Student: How can an antibody grip a surface where charged side chains sit among greasy ones, and exposed backbone offers hydrogen bonds too? That is the problem at this site on a bacterial Cupin 2 conserved barrel domain-containing protein.

The target sequence: MNVYQDIPAALADELIQTLAGAGGVRIERIVSRGHSSPPGFWYEQAEHEWVLLLKGEACLRFERGDRMLLLIEGDHVTIPAGERHRVEWTRNDGTDTIWLAVFYAQATADK

The starting Fv: VH: QVQLVQSGAEVKKPGASVKVSCKAFGYNIRKVDLHWVRQAPGQGLEWVGWIGPVFNKTNYAQKFQGRVTMTRDTSISTAYMELSRLRSDDTAVYYCARGKIYPDTDDIWGQGTMVTVSS VL: DIQMTQSPSSVSASVGDRVTIACRASESIDDALNWYQQRPGKAPQLLIYAADNLESGVPSRFSGSGSGTDFTLTINSLQPEDFATYYCQQDYKMPFTFGGGTKLEIK

This is the structural model for those sequences.
Amino acid sequence: MNVYQDIPAALADELIQTLAGAGGVRIERIVSRGHSSPPGFWYEQAEHEWVLLLKGEACLRFERGDRMLLLIEGDHVTIPAGERHRVEWTRNDGTDTIWLAVFYAQATADK
Amino acid sequence: QVQLVQSGAEVKKPGASVKVSCKAFGYNIRKVDLHWVRQAPGQGLEWVGWIGPVFNKTNYAQKFQGRVTMTRDTSISTAYMELSRLRSDDTAVYYCARGKIYPDTDDIWGQGTMVTVSS
Amino acid sequence: DIQMTQSPSSVSASVGDRVTIACRASESIDDALNWYQQRPGKAPQLLIYAADNLESGVPSRFSGSGSGTDFTLTINSLQPEDFATYYCQQDYKMPFTFGGGTKLEIK
Repeated sequence: MNVYQDIPAALADELIQTLAGAGGVRIERIVSRGHSSPPGFWYEQAEHEWVLLLKGEACLRFERGDRMLLLIEGDHVTIPAGERHRVEWTRNDGTDTIWLAVFYAQATADK
Repeated sequence: QVQLVQSGAEVKKPGASVKVSCKAFGYNIRKVDLHWVRQAPGQGLEWVGWIGPVFNKTNYAQKFQGRVTMTRDTSISTAYMELSRLRSDDTAVYYCARGKIYPDTDDIWGQGTMVTVSS
Repeated sequence: DIQMTQSPSSVSASVGDRVTIACRASESIDDALNWYQQRPGKAPQLLIYAADNLESGVPSRFSGSGSGTDFTLTINSLQPEDFATYYCQQDYKMPFTFGGGTKLEIK
């Protein structure tokens, strides 16, 4: 499979596809086309997230300190478990923004 | 490899303005917050303000509001802090800094710029 | 604005001693507390972020603790190179604010 291919011409919402997963790790391709987090929405995940921007441009906003991070092609960031964040914007000119996200568990699990 | 390099020392008279530059090497200066912090001789650290990565949003400490302007020129990877209507108590070393947002963003400081305000 | 109160303002200690520096915030800042070391004539360097996380390359004799309003920096087995001024700083909300500093002097 090619992460730059098989993207629909129409995207009402972000396209999220699991590419692989095993042993507490999940790998997703996420495609945005001008999508951003709804007003007042914050992601708050139990897993650590490492995300790589493969194409496009995006801005993440972190609730702590009201900090913002601009991501362009090749940039990556680790978002610790529980760190509240949102997608402030993605490139809104018809260009796809393609993310590769790797989620992995904290040391403590409910098993 | 990642560096912030600031302009040289300045001597100014009261009432003048100063513009300190901060040039980034090894990263895109647009990507993260850039902070300015000052330190008067023999004194502690004081946050002056911040410029964000989007639309050149700024936030200034109240005591500098109306006298400070923070900008950046991404074409030459350089940020600026301009402080106007200088007073003798503005004498300080001024630092630019890229603060840590999360585990994999390094905390990087410029070497500092001494601004001396005297008659 | 969130006021950061740091104590003591100075401390004199011998090599090998354990030193503890306190920092209090005027309101809860969760764990959004950083510790900086500043050697004379140099820019500050980050030691501890998010209250208790050691910055890469910082010796393990440094540790941080606390949450909410009360925070502590501890230096175990003080070394000659630890002679410096230490600042706490909150990054919970702007304007970010620093403590008044603690000057560590070696006897």

Tutor: We can compare each variant with the running best, initially that Fv. All structures and outcomes here come from computation, with no experiment behind them. Binder residues carry VH or VL, and numbering is sequential along each chain.

Student: What does VH I101→T do in CDR-H3?

Tutor: The modelled interaction gets far weaker. Isoleucine rests against target F62 and R67, whereas threonine yields no reliable pose. A smaller, more polar side chain probably cannot supply that packing.

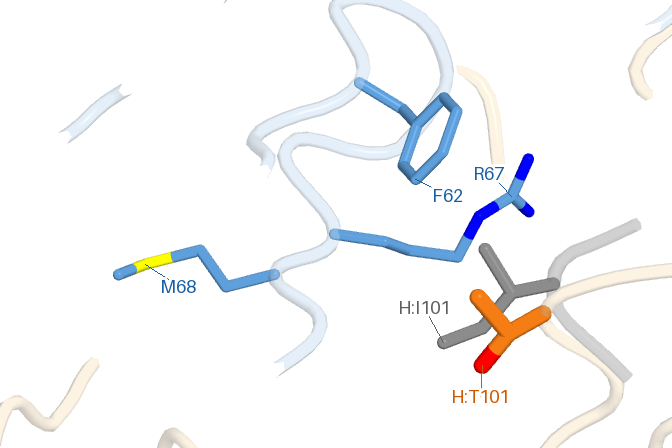
VH I101→T near target F62, R67 and M68, with the old side chain gray, the new one orange and target residues blue. In every panel, a dashed line is a polar contact in that particular model; the discussion ignores those that don't recur across predictions.

Student: And next door, VH Y102→L?

Tutor: It comes out ahead in the prediction and becomes the running best. Tyrosine only grazes target T78 and P80, while leucine settles against F62 and V77. A compact hydrocarbon seems to suit this greasy patch.

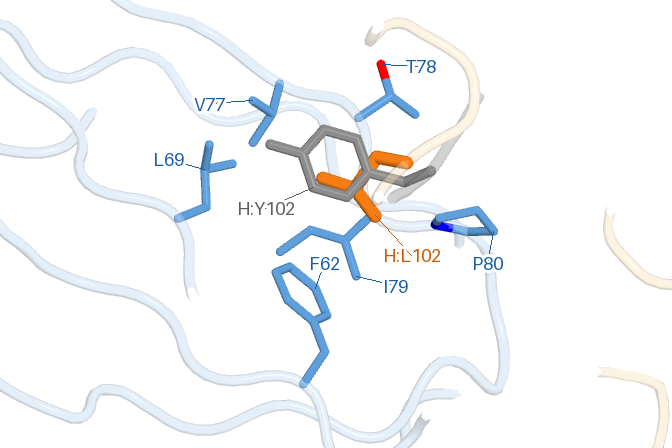
VH Y102→L with target F62, V77, T78 and P80.

Student: What about VH R30→N in CDR-H1?

Tutor: The prediction is about level, so arginine stays. The swap gives up a salt bridge to target E57 and most contact with L70. Polar contacts elsewhere are both gained and lost, so the bridge may be dispensable or its loss offset.

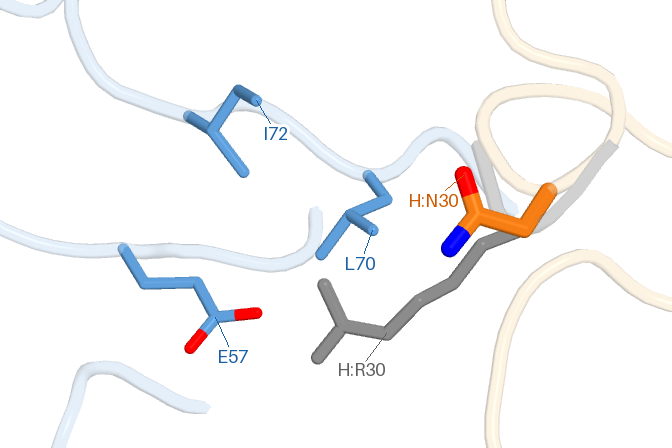
VH R30→N beside target E57, L70 and I72.

Student: How does VH L102→N fare?

Tutor: It falls far behind in the prediction. Leucine's packing on target F62 and V77 gives way to a complex that cannot be placed with confidence. Asparagine is similar in size, which points to polarity as the trouble.

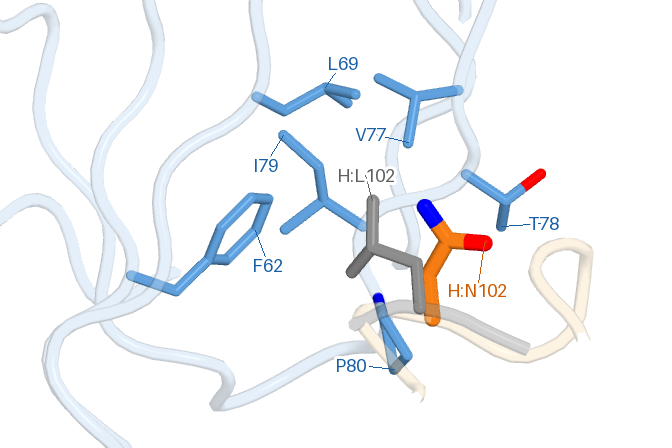
VH L102→N with target F62, L69 and V77.

Student: And VH I101→R?

Tutor: The modelled interaction is much weaker, with no trustworthy pose to inspect. Where isoleucine meets target F62 and R67, arginine would bring extra length and a positive charge near another, a plausible mismatch.

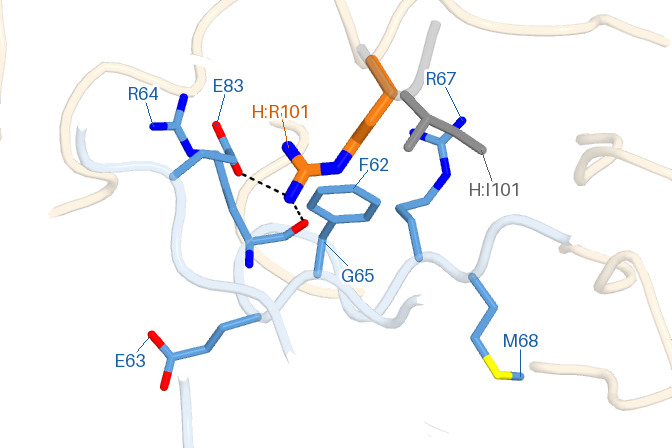
VH I101→R among target F62, R64, R67 and E83.

Student: What happens with VL A32→G in CDR-L1?

Tutor: The modelled interaction gets stronger, and glycine is carried forward. Alanine leans on target R64, which glycine hardly reaches. Elsewhere, VH K31 gains packing on target L70, and target R67 trades bonds with VH K100 and VL D91 for bonds with VH D33 and VH H35. Removing the methyl may let the interface resettle; the local contact alone does not explain the gain.

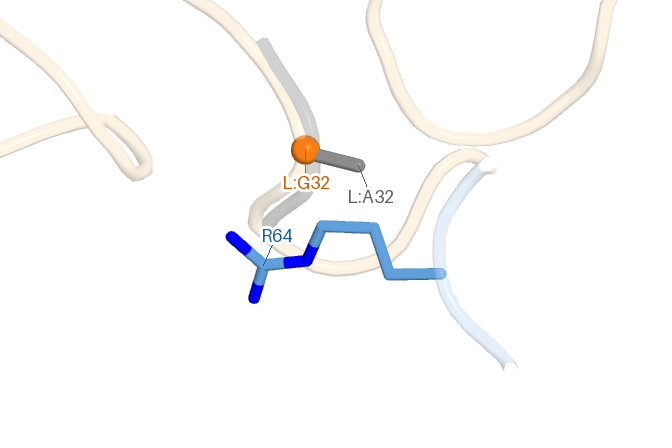
VL A32→G next to target R64.

Student: What about VH D33→W in CDR-H1?

Tutor: That variant comes out behind in the prediction. Tryptophan lies against target D66 and R67 but forfeits aspartate's salt bridge to R67, which also loses hydrogen bonds to VH H35 and VH G99. The arginine finds other partners, apparently without full compensation.

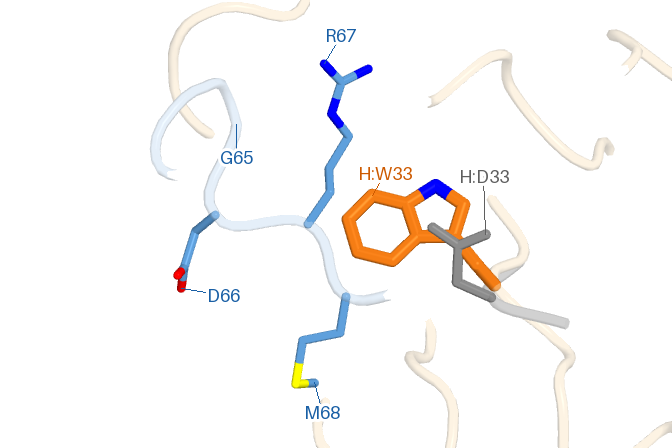
VH D33→W with target D66, R67 and M68.

Student: And VH K31→N, in the same loop?

Tutor: Predicted binding is essentially unchanged, and lysine remains. Its salt bridge to target D75 and packing on L70 and I72 are replaced by a hydrogen bond to D75 and a backbone hydrogen bond with L70. That looks like an even trade.

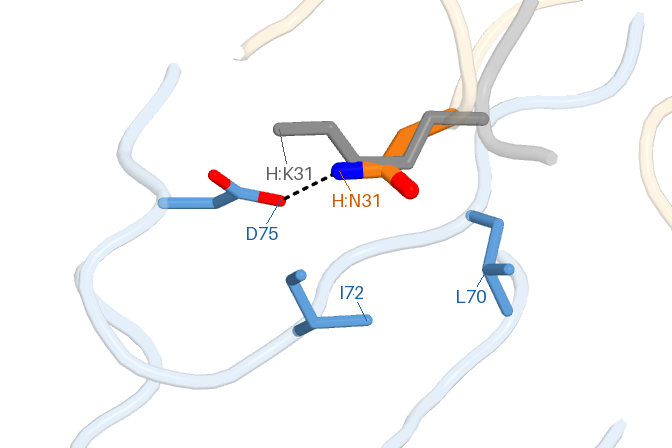
VH K31→N beside target L70, I72 and D75.

Student: What does VH V32→Y do?

Tutor: It strengthens the modelled interaction and joins the running best. Valine has no consistent target contact, while tyrosine reaches target L69. VH I101 now meets that leucine too, and VH K100 regains its backbone hydrogen bond to target R67. The longer side chain probably fills unused space.

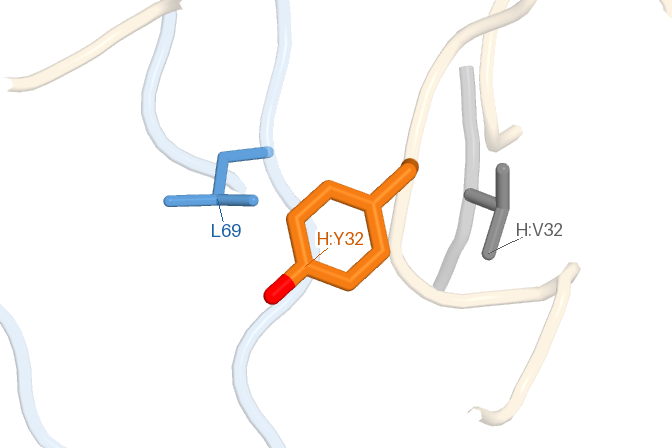
VH V32→Y next to target L69.

Student: How about VH P53→Y in CDR-H2?

Tutor: The prediction puts it far behind. Proline sits against target M68; tyrosine meets L70 instead, while VH H35 loses hold of target R67 and VH K31 loses packing on target D75. The large ring, or the loss of proline's rigidity, may displace neighbouring residues.

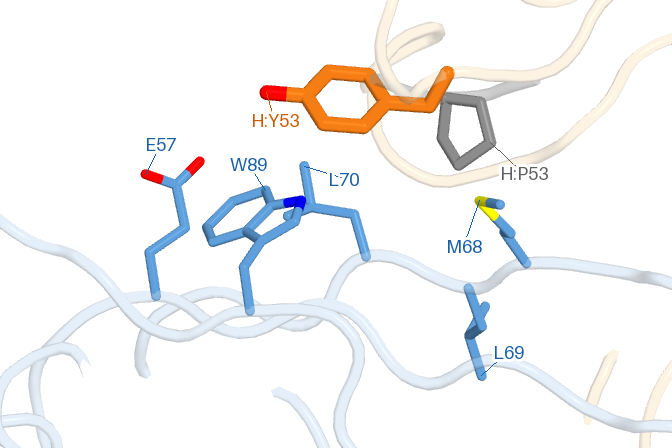
VH P53→Y among target M68, L70 and W89.

Student: And VH Y32→R?

Tutor: It roughly ties in the prediction, so tyrosine is kept. Arginine also lies against target L69, despite bringing its charge close to target R67. Reach seems to matter more here than an aromatic ring.

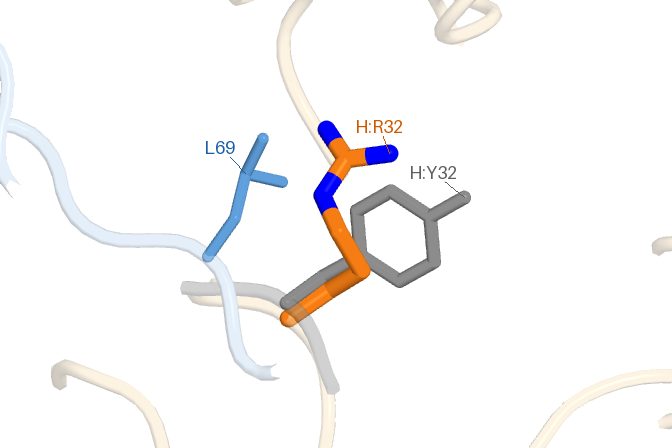
VH Y32→R with target L69.

Student: What happens with VH K100→S in CDR-H3?

Tutor: The modelled interaction weakens sharply. The backbone hydrogen bond to target R67 disappears, as does packing of VH V54 on target L70 and VH I101 on target L69. An earlier variant improves while losing that bond, so it is an incomplete explanation. Lysine may help shape the loop.

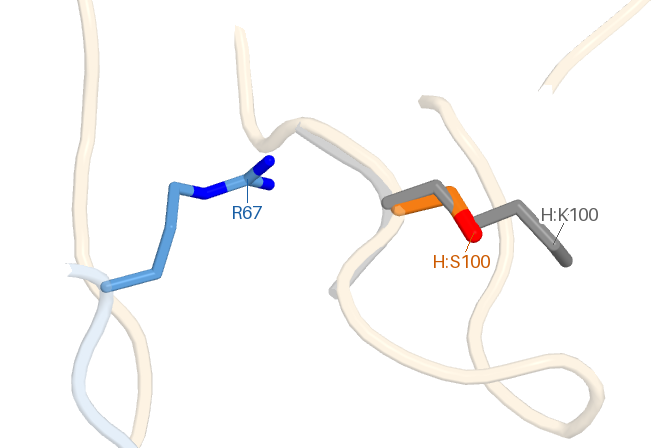
VH K100→S beside target R67.

Student: What about VL A50→W/M94→V, in CDR-L2 and CDR-L3?

Tutor: The pair comes out ahead in the prediction, and both swaps are kept. Alanine only skims target R64, whereas tryptophan spreads across R64, P80 and E83, and VL D91 also gains packing on target R64. At VL 94, both side chains make only glancing contact. The broad ring is a tempting explanation, but neither swap is tested alone.

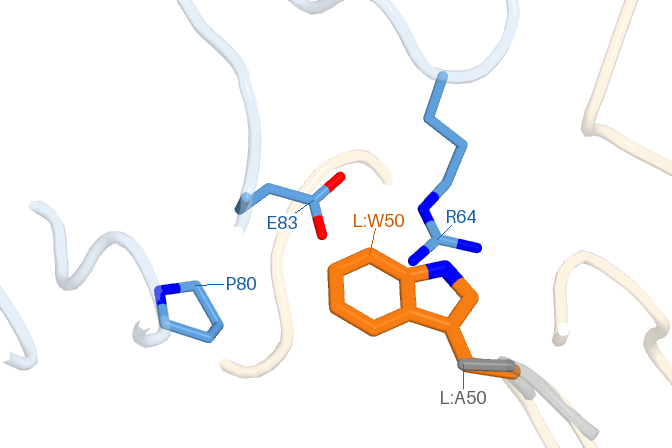
VL A50→W with target R64, P80 and E83.

Student: And VH D33→K?

Tutor: This makes the modelled interaction far weaker. Lysine hydrogen-bonds to the backbone of target D66 and touches M68, but the salt bridge to R67 is gone, and VH W50 and VH K57 lose their packing on target M68. Together with the tryptophan variant, this suggests that negative charge matters here.

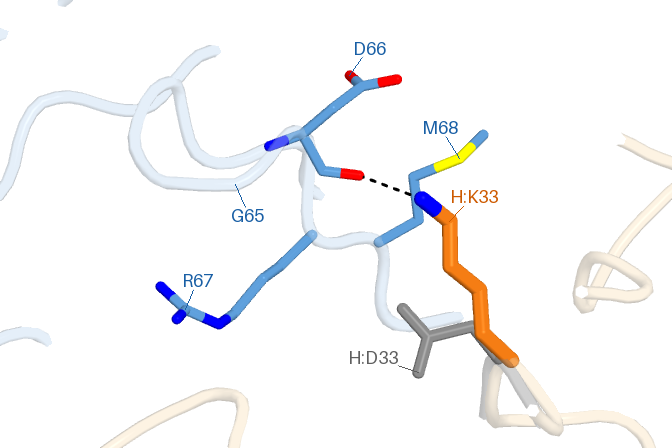
VH D33→K near target D66, R67 and M68.

Student: How does VH L102→F do?

Tutor: It lands far behind in the prediction. Phenylalanine keeps target F62 and V77 and adds L69 and P80, yet packing is lost between VH I101 and target L69, VL W50 and target E83, and VL D91 and target R64. Since tyrosine also trails leucine, an aromatic ring may be too bulky here.

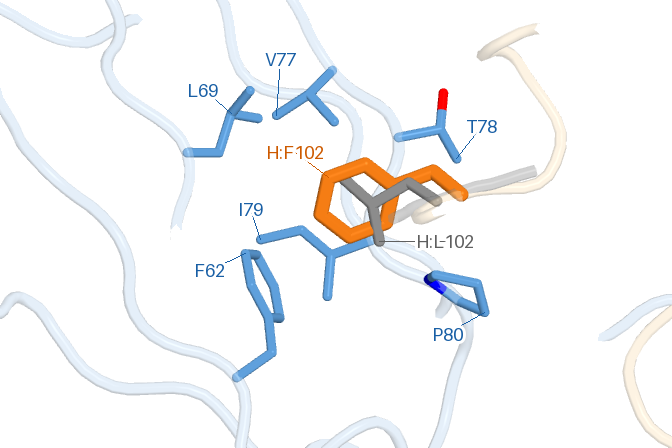
VH L102→F among target F62, L69, V77 and P80.

Student: And VL D91→M in CDR-L3?

Tutor: A much weaker modelled interaction results. Aspartate rests on target R64 and shares a backbone hydrogen bond with G65; methionine merely brushes these and R67. Some VH packing on target R67 and M68 goes too. A short acidic side chain probably fits better near two arginines.

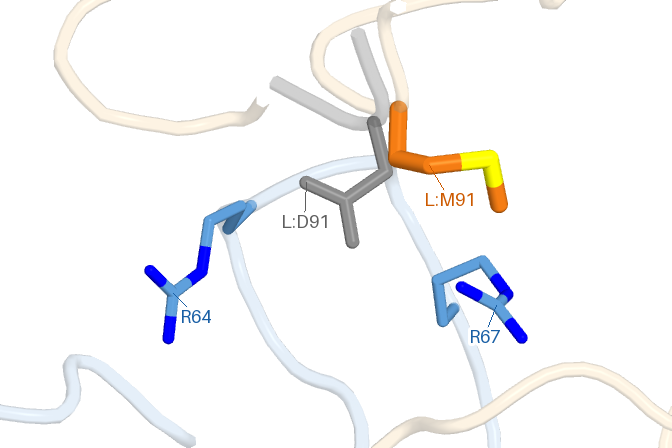
VL D91→M with target R64 and R67.

Student: Which design is best overall?

Tutor: The one carrying VH V32→Y/Y102→L and VL A32→G/A50→W/M94→V. It comes out far ahead of the start in the prediction, with a confidently modelled interface.

Its sequence: VH: QVQLVQSGAEVKKPGASVKVSCKAFGYNIRKYDLHWVRQAPGQGLEWVGWIGPVFNKTNYAQKFQGRVTMTRDTSISTAYMELSRLRSDDTAVYYCARGKILPDTDDIWGQGTMVTVSS VL: DIQMTQSPSSVSASVGDRVTIACRASESIDDGLNWYQQRPGKAPQLLIYWADNLESGVPSRFSGSGSGTDFTLTINSLQPEDFATYYCQQDYKVPFTFGGGTKLEIK

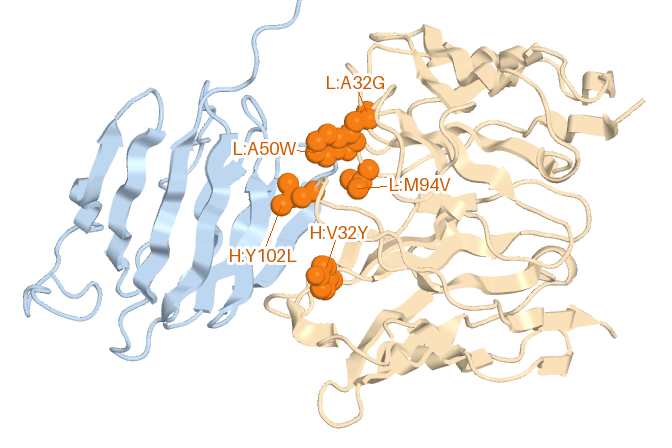
The whole final complex, with the target pale blue, the binder pale orange and side chains that differ from the start as orange spheres.

Student: So what does this target want from a binder?

Tutor: The predictions favor a snug aliphatic centre, with VH I101 and VH L102 against the patch formed by target F62, L69 and V77. Beside it, they favor short acids, VH D33 at target R67 and VL D91 near target R64, and a side chain at VH 32 long enough to reach target L69. They also favor keeping VH P53 and VH K100, along with VL G32 and the pair of VL W50 and VL V94. The salt bridges from VH R30 and VH K31 look individually replaceable.

The swaps to avoid are those predicted to weaken binding: polar or charged residues in the aliphatic centre, aromatic rings at VH 102 or VH 53, serine at VH 100, and loss of either acid. A side chain that touches more of the target can still cost its neighbours their fit.